Client: How does an antibody grip a helical surface where acidic side chains cluster in one stretch, while lysines sit among leucines in another? My target is a DUF86 domain-containing protein from Thermococcus.

Its sequence is: MKVRELLEILDETIAAVRIAIVSNQQRALESPHTSYEFTQRAIELQEDLDDLLKARDLLTRLDPEDDVENHFSREELEKFLKLLELLQKADAHAY

My starting antibody Fv is: VH: EVQLVESGGGLVKPGGSLKLSCAASGFSFSSSWMSWVRQTPEKRLEWVAMINRDGDNKYYPDSVKGRFTISRDNAKNTLYLQMSSLRSEDTAMYYCARGGRLQGFDYWGQGTLVTVSA VL: DIQMTQSPASQSASLGESVTITCLASQTVGEILAWYQQKPGKSPQLLIYAADLLQDGVPSRFSGSGSGTKFSFKISSLQAEDFVSYYCQQSNSYPYTFGGGTKLEIK

Predicted complex (target, then binder):
Amino acid sequence: MKVRELLEILDETIAAVRIAIVSNQQRALESPHTSYEFTQRAIELQEDLDDLLKARDLLTRLDPEDDVENHFSREELEKFLKLLELLQKADAHAY
Amino acid sequence: EVQLVESGGGLVKPGGSLKLSCAASGFSFSSSWMSWVRQTPEKRLEWVAMINRDGDNKYYPDSVKGRFTISRDNAKNTLYLQMSSLRSEDTAMYYCARGGRLQGFDYWGQGTLVTVSA
Amino acid sequence: DIQMTQSPASQSASLGESVTITCLASQTVGEILAWYQQKPGKSPQLLIYAADLLQDGVPSRFSGSGSGTKFSFKISSLQAEDFVSYYCQQSNSYPYTFGGGTKLEIK
């Protein structure tokens, strides 16, 4: 996997998290008796977004044509990719 | 090396108050979500409070909401739990725990015992 | 609140055997489920997070699987130190909730 390909997955995840933040904020306004839960989820996702943006900043300093495994172990990469996958599904796990 | 050390437990009468502390070291405390988790005498685990990184958002289950307050002092690397209106069912070992949603509670302190008895 | 139903409550097994522990969630928790080990007199220790990811330093004989409402935890080739208590925990939805625990006993 090239660094450029990992950045594409990360950017897709960032976009999905931004959508999930807005979706949870909107659900909080529409459902007064559950607004607490949706507000809490939006705050969690905002802090996840901050972490994703920090990771993106670090990756953009690498050569986009370099192999990701020159910088990360296979185990680290697999765990990171799993966490990105879970964040891409964040809205689907709300309820 | 991550360390979490709870203190402030003890014997208290029903209706009383107690403040727990958790001293943190070996990690960036200000970058971590923190929680209190209790274990009853029957060995059941119950999450009782969580606080975000800067301390402006706090979360509780209904069983303790309005009676317990979580807080943090990032300058002192210390987490707190203020307990009031204590009940016999609040008797438990109270653990300080690091982490959150996606990665679970990855580090726990040794616990501090709270006993609520008439 | 999401109820976590953990089974069995206790299990006997011999050294070198494999055991499987199950957690059922009353509502979907996606893959946001953790497993903890607790030795007598000690605090819980994270073994598995995100349903199937091993925490750093955890032996590979421990594994997890599942999504949605049904989750399994397996210990392969049981060691003497594995005969302790285990808990599942969901953190998909507040309040975060734990299973009732499983005590693993040596035959």

Consultant: Charged groups give up water when buried, so they generally need partners, while leucines suit nonpolar neighbours. Every structure and change in binding here is a prediction, not a measurement. HC and LC mark the binder's heavy and light chains, each numbered sequentially, and the parent sequence is the best design so far.

Client: What happens to binding in the HC Y59Q design?

Consultant: It is predicted to go up, and this becomes the parent sequence. The tyrosine, in CDR-H2, rests against target Q40, whereas glutamine only grazes target Y36 and Q40. HC N52 now packs against target E47 and HC N57 hydrogen-bonds to the target Q40 backbone, although target E47 loses its salt bridge with HC R53 and has the acidic HC D56 close by. The smaller side chain may let the loop settle better.

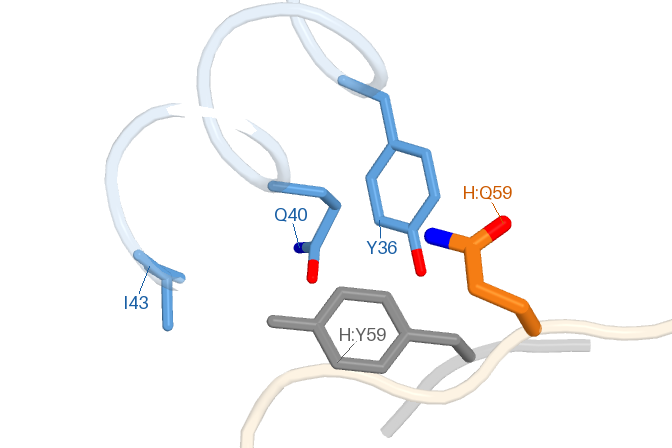
HC Y59Q is shown with the old side chain gray, the new one orange, and target Y36, Q40 and I43 blue. Here and below, any dashes link polar atoms that lie close in one sampled model; the text goes by what most predictions agree on, which may be fewer bonds.

Client: With HC D54Y, does the binder hold the target more firmly?

Consultant: No, less firmly in the prediction, so the aspartate stays. It only brushes target E47, while tyrosine packs against it. HC R53 regains its bridge to target E47, but the HC R101 bridge to target E44 and the LC A50 backbone hydrogen bond to target K82 disappear. Those losses may outweigh the removal of a negative charge beside an acid.

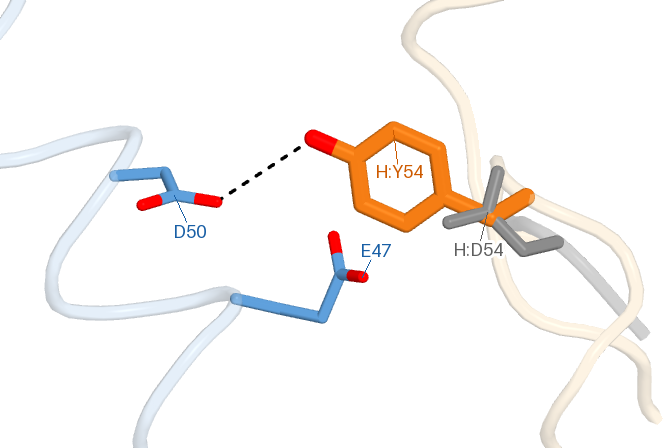
HC D54Y is shown with target E47 and D50.

Client: Could HC N52L boost affinity for the target?

Consultant: Yes, it is expected to boost binding, and the substitution is carried forward. Asparagine hydrogen-bonds to target E47; leucine instead lies against target I43 and E44. HC R53 recovers its bridge to target E47, HC D56 is no longer near that acid, and HC L102 reaches target L86. Nonpolar packing and better charge pairing plausibly repay the contacts HC N57 loses with target Q40.

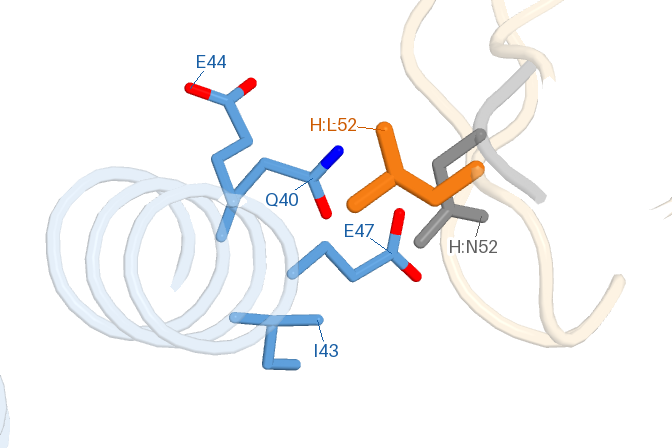
HC N52L is shown with target Q40, I43, E44 and E47.

Client: If the binder carries HC W33H+L52N+D56R, does binding get stronger?

Consultant: Yes, it is predicted to strengthen, making this the parent sequence. In CDR-H1, histidine keeps the tryptophan's hydrogen bond to target E47 but not its packing against target E44. The restored HC N52 leaves target I43 and E44 to bond with E47 again. HC R56 touches target I43 and makes a backbone hydrogen bond to target Q40, where the aspartate has no lasting contact. HC R53 loses its bridge to target E47. A positive charge should suit this acidic stretch, but no single substitution can take the credit.

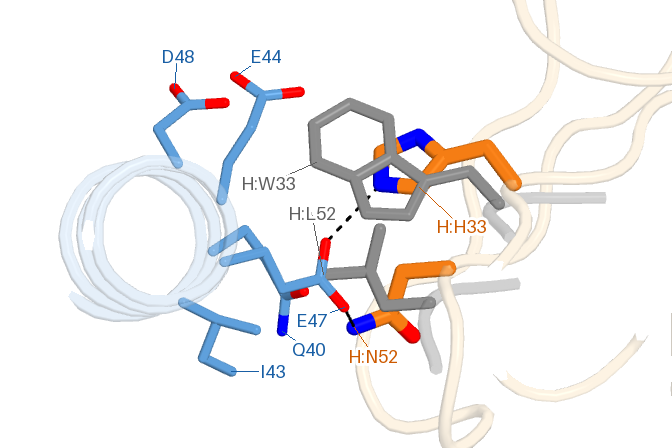
HC W33H+L52N is shown with target Q40, I43, E44, E47 and D48.

Client: Is LC L53D+D56Q+N92Y preferred over the parent sequence for engaging the target?

Consultant: No, the parent sequence is predicted to bind far better and is kept. In CDR-L2, LC D53 adds a salt bridge to target K82 but lacks the leucine's packing against target K79. LC Q56 trades a bridge with target K79 for a hydrogen bond to target E75. In CDR-L3, LC Y92 turns a glancing contact with target H93 into packing and makes a backbone bond to target R41. Loosening the hold on target K79 may be the cost, though the substitutions cannot be separated.

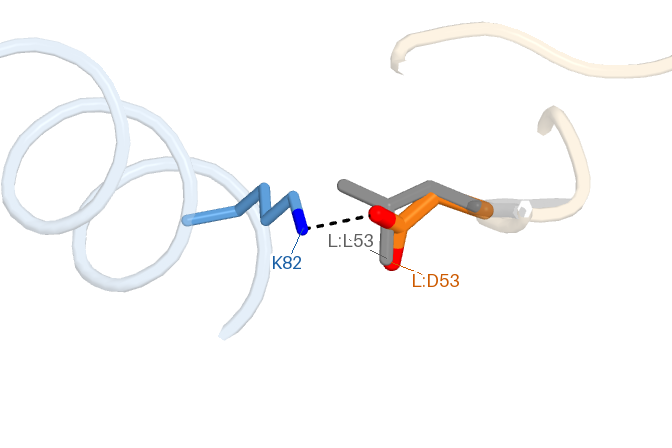
LC L53D is shown with target K82, the old binder laid onto the new pose.

Client: What happens to binding with HC N57G + LC L54I+Y94N?

Consultant: It is expected to stay put, and the parent sequence stands. Glycine only skims target Q40, where asparagine packs, but HC K58 and Q59 pick up contacts there. LC I54 keeps the leucine's bond to target K79, which uses the binder's backbone. LC N94 loses the tyrosine's hydrogen bond to target E44, and HC R101 loses its bridge to target D48. These changes may be minor or may cancel.

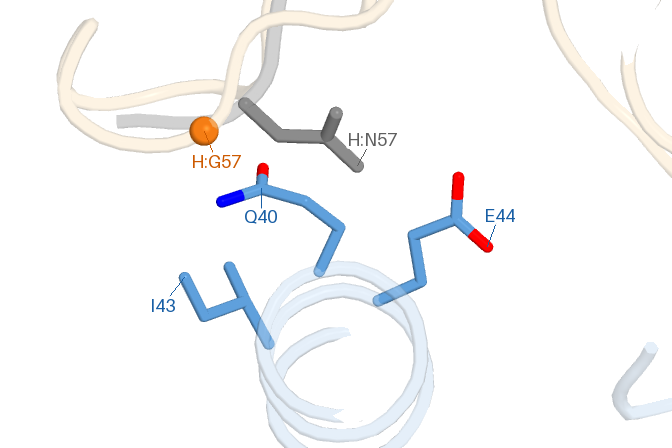
HC N57G is shown with target Q40, I43 and E44.

Client: Does HC R101H + LC L54W+Y94H give a firmer hold?

Consultant: No, the modelled hold is less firm, so none is kept. In CDR-H3, arginine forms salt bridges with target E44 and D48, despite target R41 nearby; histidine, mostly neutral, offers hydrogen bonds instead. LC W54 retains the backbone bond to target K79, while LC H94 scarcely reaches the tyrosine's partner, target E44. Weaker pairing with the acids is a reasonable inference, without singling out one substitution.

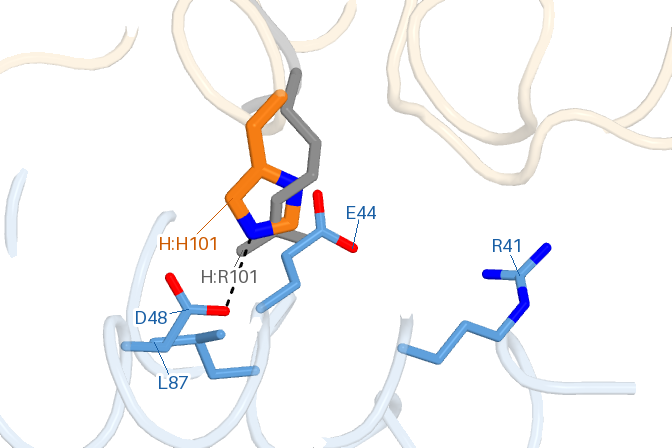
HC R101H is shown with target R41, E44, D48 and L87.

Client: Could LC E31I raise affinity?

Consultant: No, it is predicted to reduce binding sharply, and the glutamate stays. From CDR-L1, it bridges to target K82 and lies against target L86, although target E85 is close. Isoleucine touches target K89 instead, and the pose shifts, costing HC contacts with target E47, D48 and L83. This suggests the glutamate helps position the whole antibody.

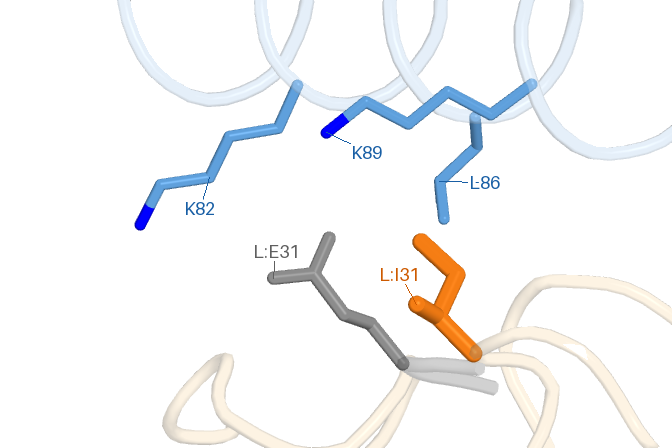
LC E31I is shown with target K82, L86 and K89.

Client: If the binder carries HC N52R+R101F + LC D56N, does binding strengthen?

Consultant: No, it is expected to weaken greatly, so the design is dropped. In the parent sequence, HC N52 bonds to target E47, HC R101 pairs with target E44 and D48, and LC D56 pairs with target K79. The variant cannot be placed reliably on the target, so its contacts are unknown. Removing charged partners from both stretches may contribute.

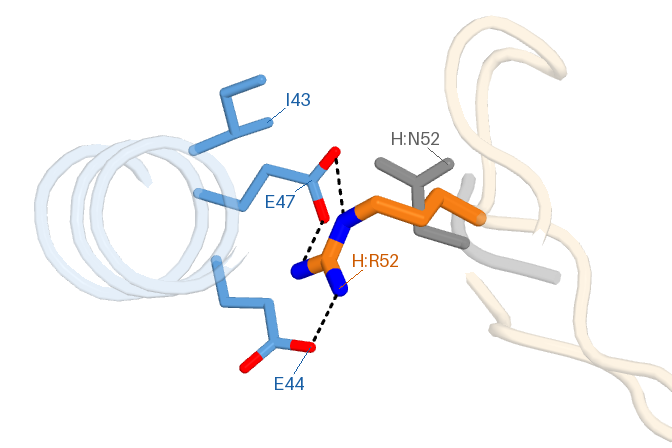
HC N52R is shown with target I43, E44 and E47.

Client: Is HC N52S preferable to the parent sequence?

Consultant: No, the parent sequence has better predicted binding and remains. Asparagine both packs against and hydrogen-bonds to target E47, which serine hardly reaches. Since leucine does well here in an earlier background without that bond, the position seems to need enough side chain to meet the helix.

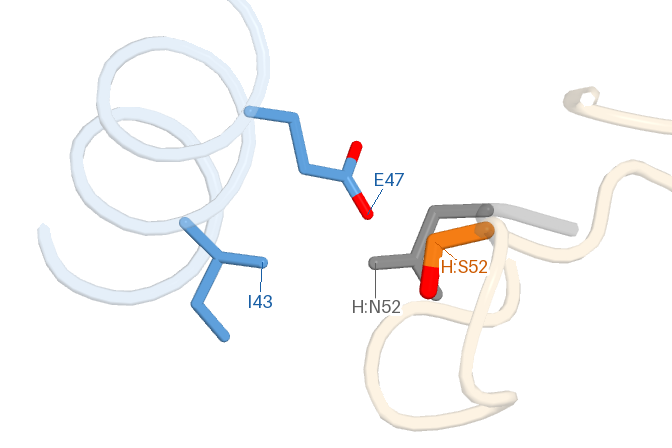
HC N52S is shown with target I43 and E47.

Client: What does HC N57T do to binding?

Consultant: Predicted binding stays put, so the substitution is not adopted. Threonine keeps the asparagine's contact with target Q40 and adds target I43, while the HC K58 backbone bond moves from target Y36 to Q40. Together with the glycine design, this suggests a tolerant position.

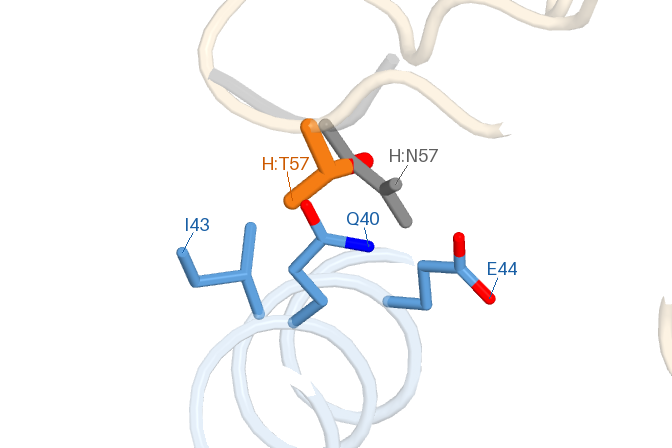
HC N57T is shown with target Q40, I43 and E44.

Client: With HC Q103S, does the binder hold on more firmly?

Consultant: No, about as firmly as before in the prediction, and the parent sequence is unchanged. This CDR-H3 glutamine leans on target L83, whereas serine finds no stable partner. HC N57 gains a hydrogen bond to target E44 as HC R101 loses its bridge to target D48, perhaps an even trade.

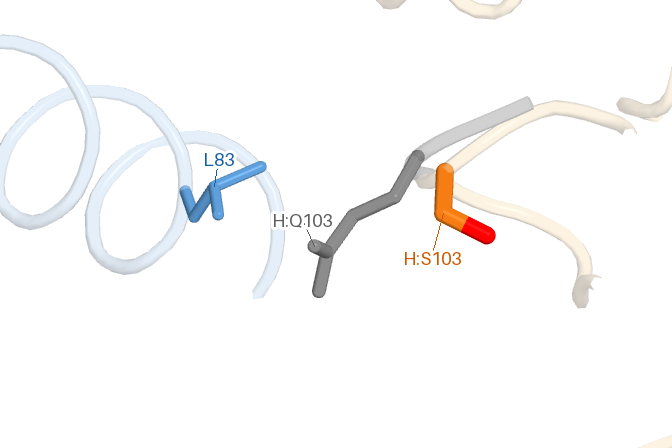
HC Q103S is shown with target L83.

Client: Could HC Q103G boost affinity?

Consultant: No, modelled binding stays level, so glutamine remains. Glycine gives up the contact with target L83, and nothing else is gained or lost. That contact apparently contributes little.

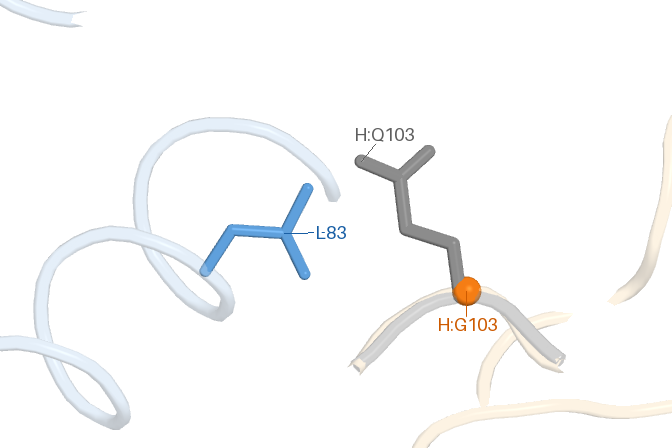
HC Q103G is shown with target L83.

Client: If the binder carries HC R53K, does binding get stronger?

Consultant: No, it is predicted to weaken instead, and arginine is retained. Both side chains bridge from CDR-H2 to target D51, but the arginine also packs against target E47 and shares backbone-mediated hydrogen bonds with it. Charge alone seems insufficient; arginine's reach and broad guanidinium group probably matter.

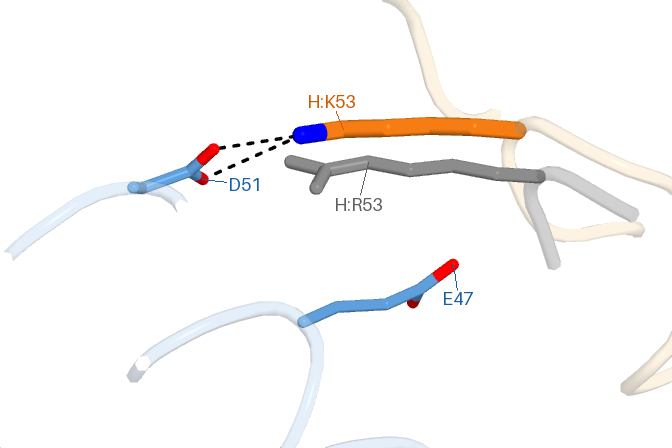
HC R53K is shown with target E47 and D51.

Client: Is LC I32W preferred over the parent sequence?

Consultant: No, the parent sequence is computed to bind better and stays. Its CDR-L1 isoleucine has no persistent target contact. Tryptophan reaches target L86, while HC Q103 leaves target L83. Losing that contact is harmless in the serine and glycine designs, so the contacts do not explain this result.

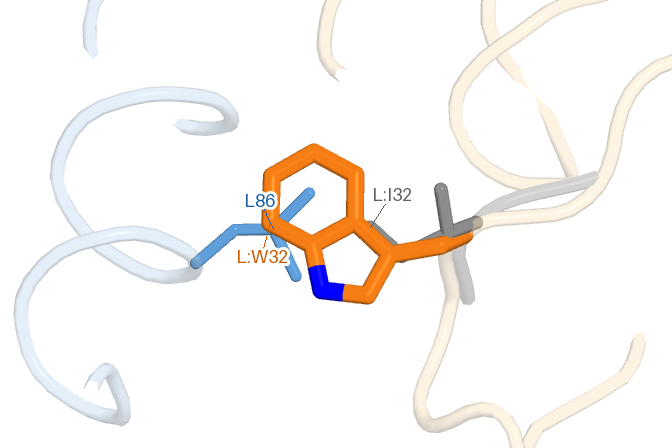
LC I32W is shown with target L86.

Client: Which design is best overall?

Consultant: The one carrying HC W33H+D56R+Y59Q, with HC N52 restored and the LC unchanged. It is predicted to bind far better than the start, with a confidently modelled interface.

Its sequence is: VH: EVQLVESGGGLVKPGGSLKLSCAASGFSFSSSHMSWVRQTPEKRLEWVAMINRDGRNKQYPDSVKGRFTISRDNAKNTLYLQMSSLRSEDTAMYYCARGGRLQGFDYWGQGTLVTVSA VL: DIQMTQSPASQSASLGESVTITCLASQTVGEILAWYQQKPGKSPQLLIYAADLLQDGVPSRFSGSGSGTKFSFKISSLQAEDFVSYYCQQSNSYPYTFGGGTKLEIK

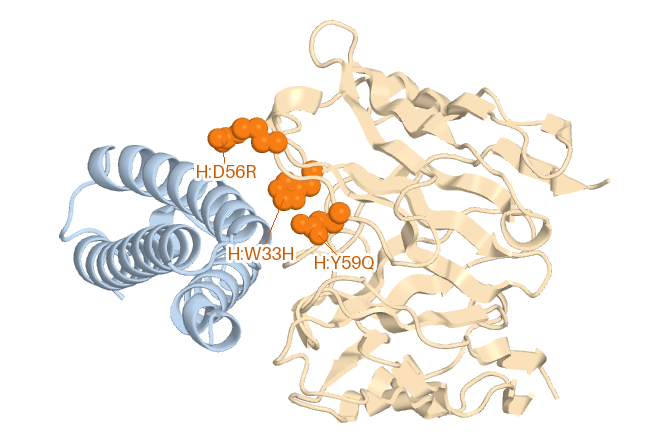
The final complex is shown with the target pale blue, the binder pale orange, and the HC W33H+D56R+Y59Q side chains as orange spheres.

Client: What does this target want from a binder?

Consultant: The predictions favor matching each charged stretch with its opposite. Facing the acids, they favor arginine at HC 53 for target E47 and D51, and probably at HC 101 for target E44 and D48, though that position changes only alongside others. HC H33 and N52 hydrogen-bond to target E47 and HC R56 covers target I43, a combination supported as a group. Glutamine is preferred to tyrosine at HC 59.

Facing the lysines, the favored design offers acids: LC E31, the best supported, and LC D52 for target K82, with LC D56 for target K79. HC L102 adds nonpolar packing against target L87, as LC L53 does along both lysines. HC 57 and 103 appear tolerant of small side chains.

The predictions argue against replacing LC E31 with isoleucine, shortening HC 52 to serine, or treating lysine as equivalent to arginine at HC 53. They also disfavor tyrosine at HC 54 and tryptophan at LC 32, where an aromatic ring adds contact yet lowers predicted binding.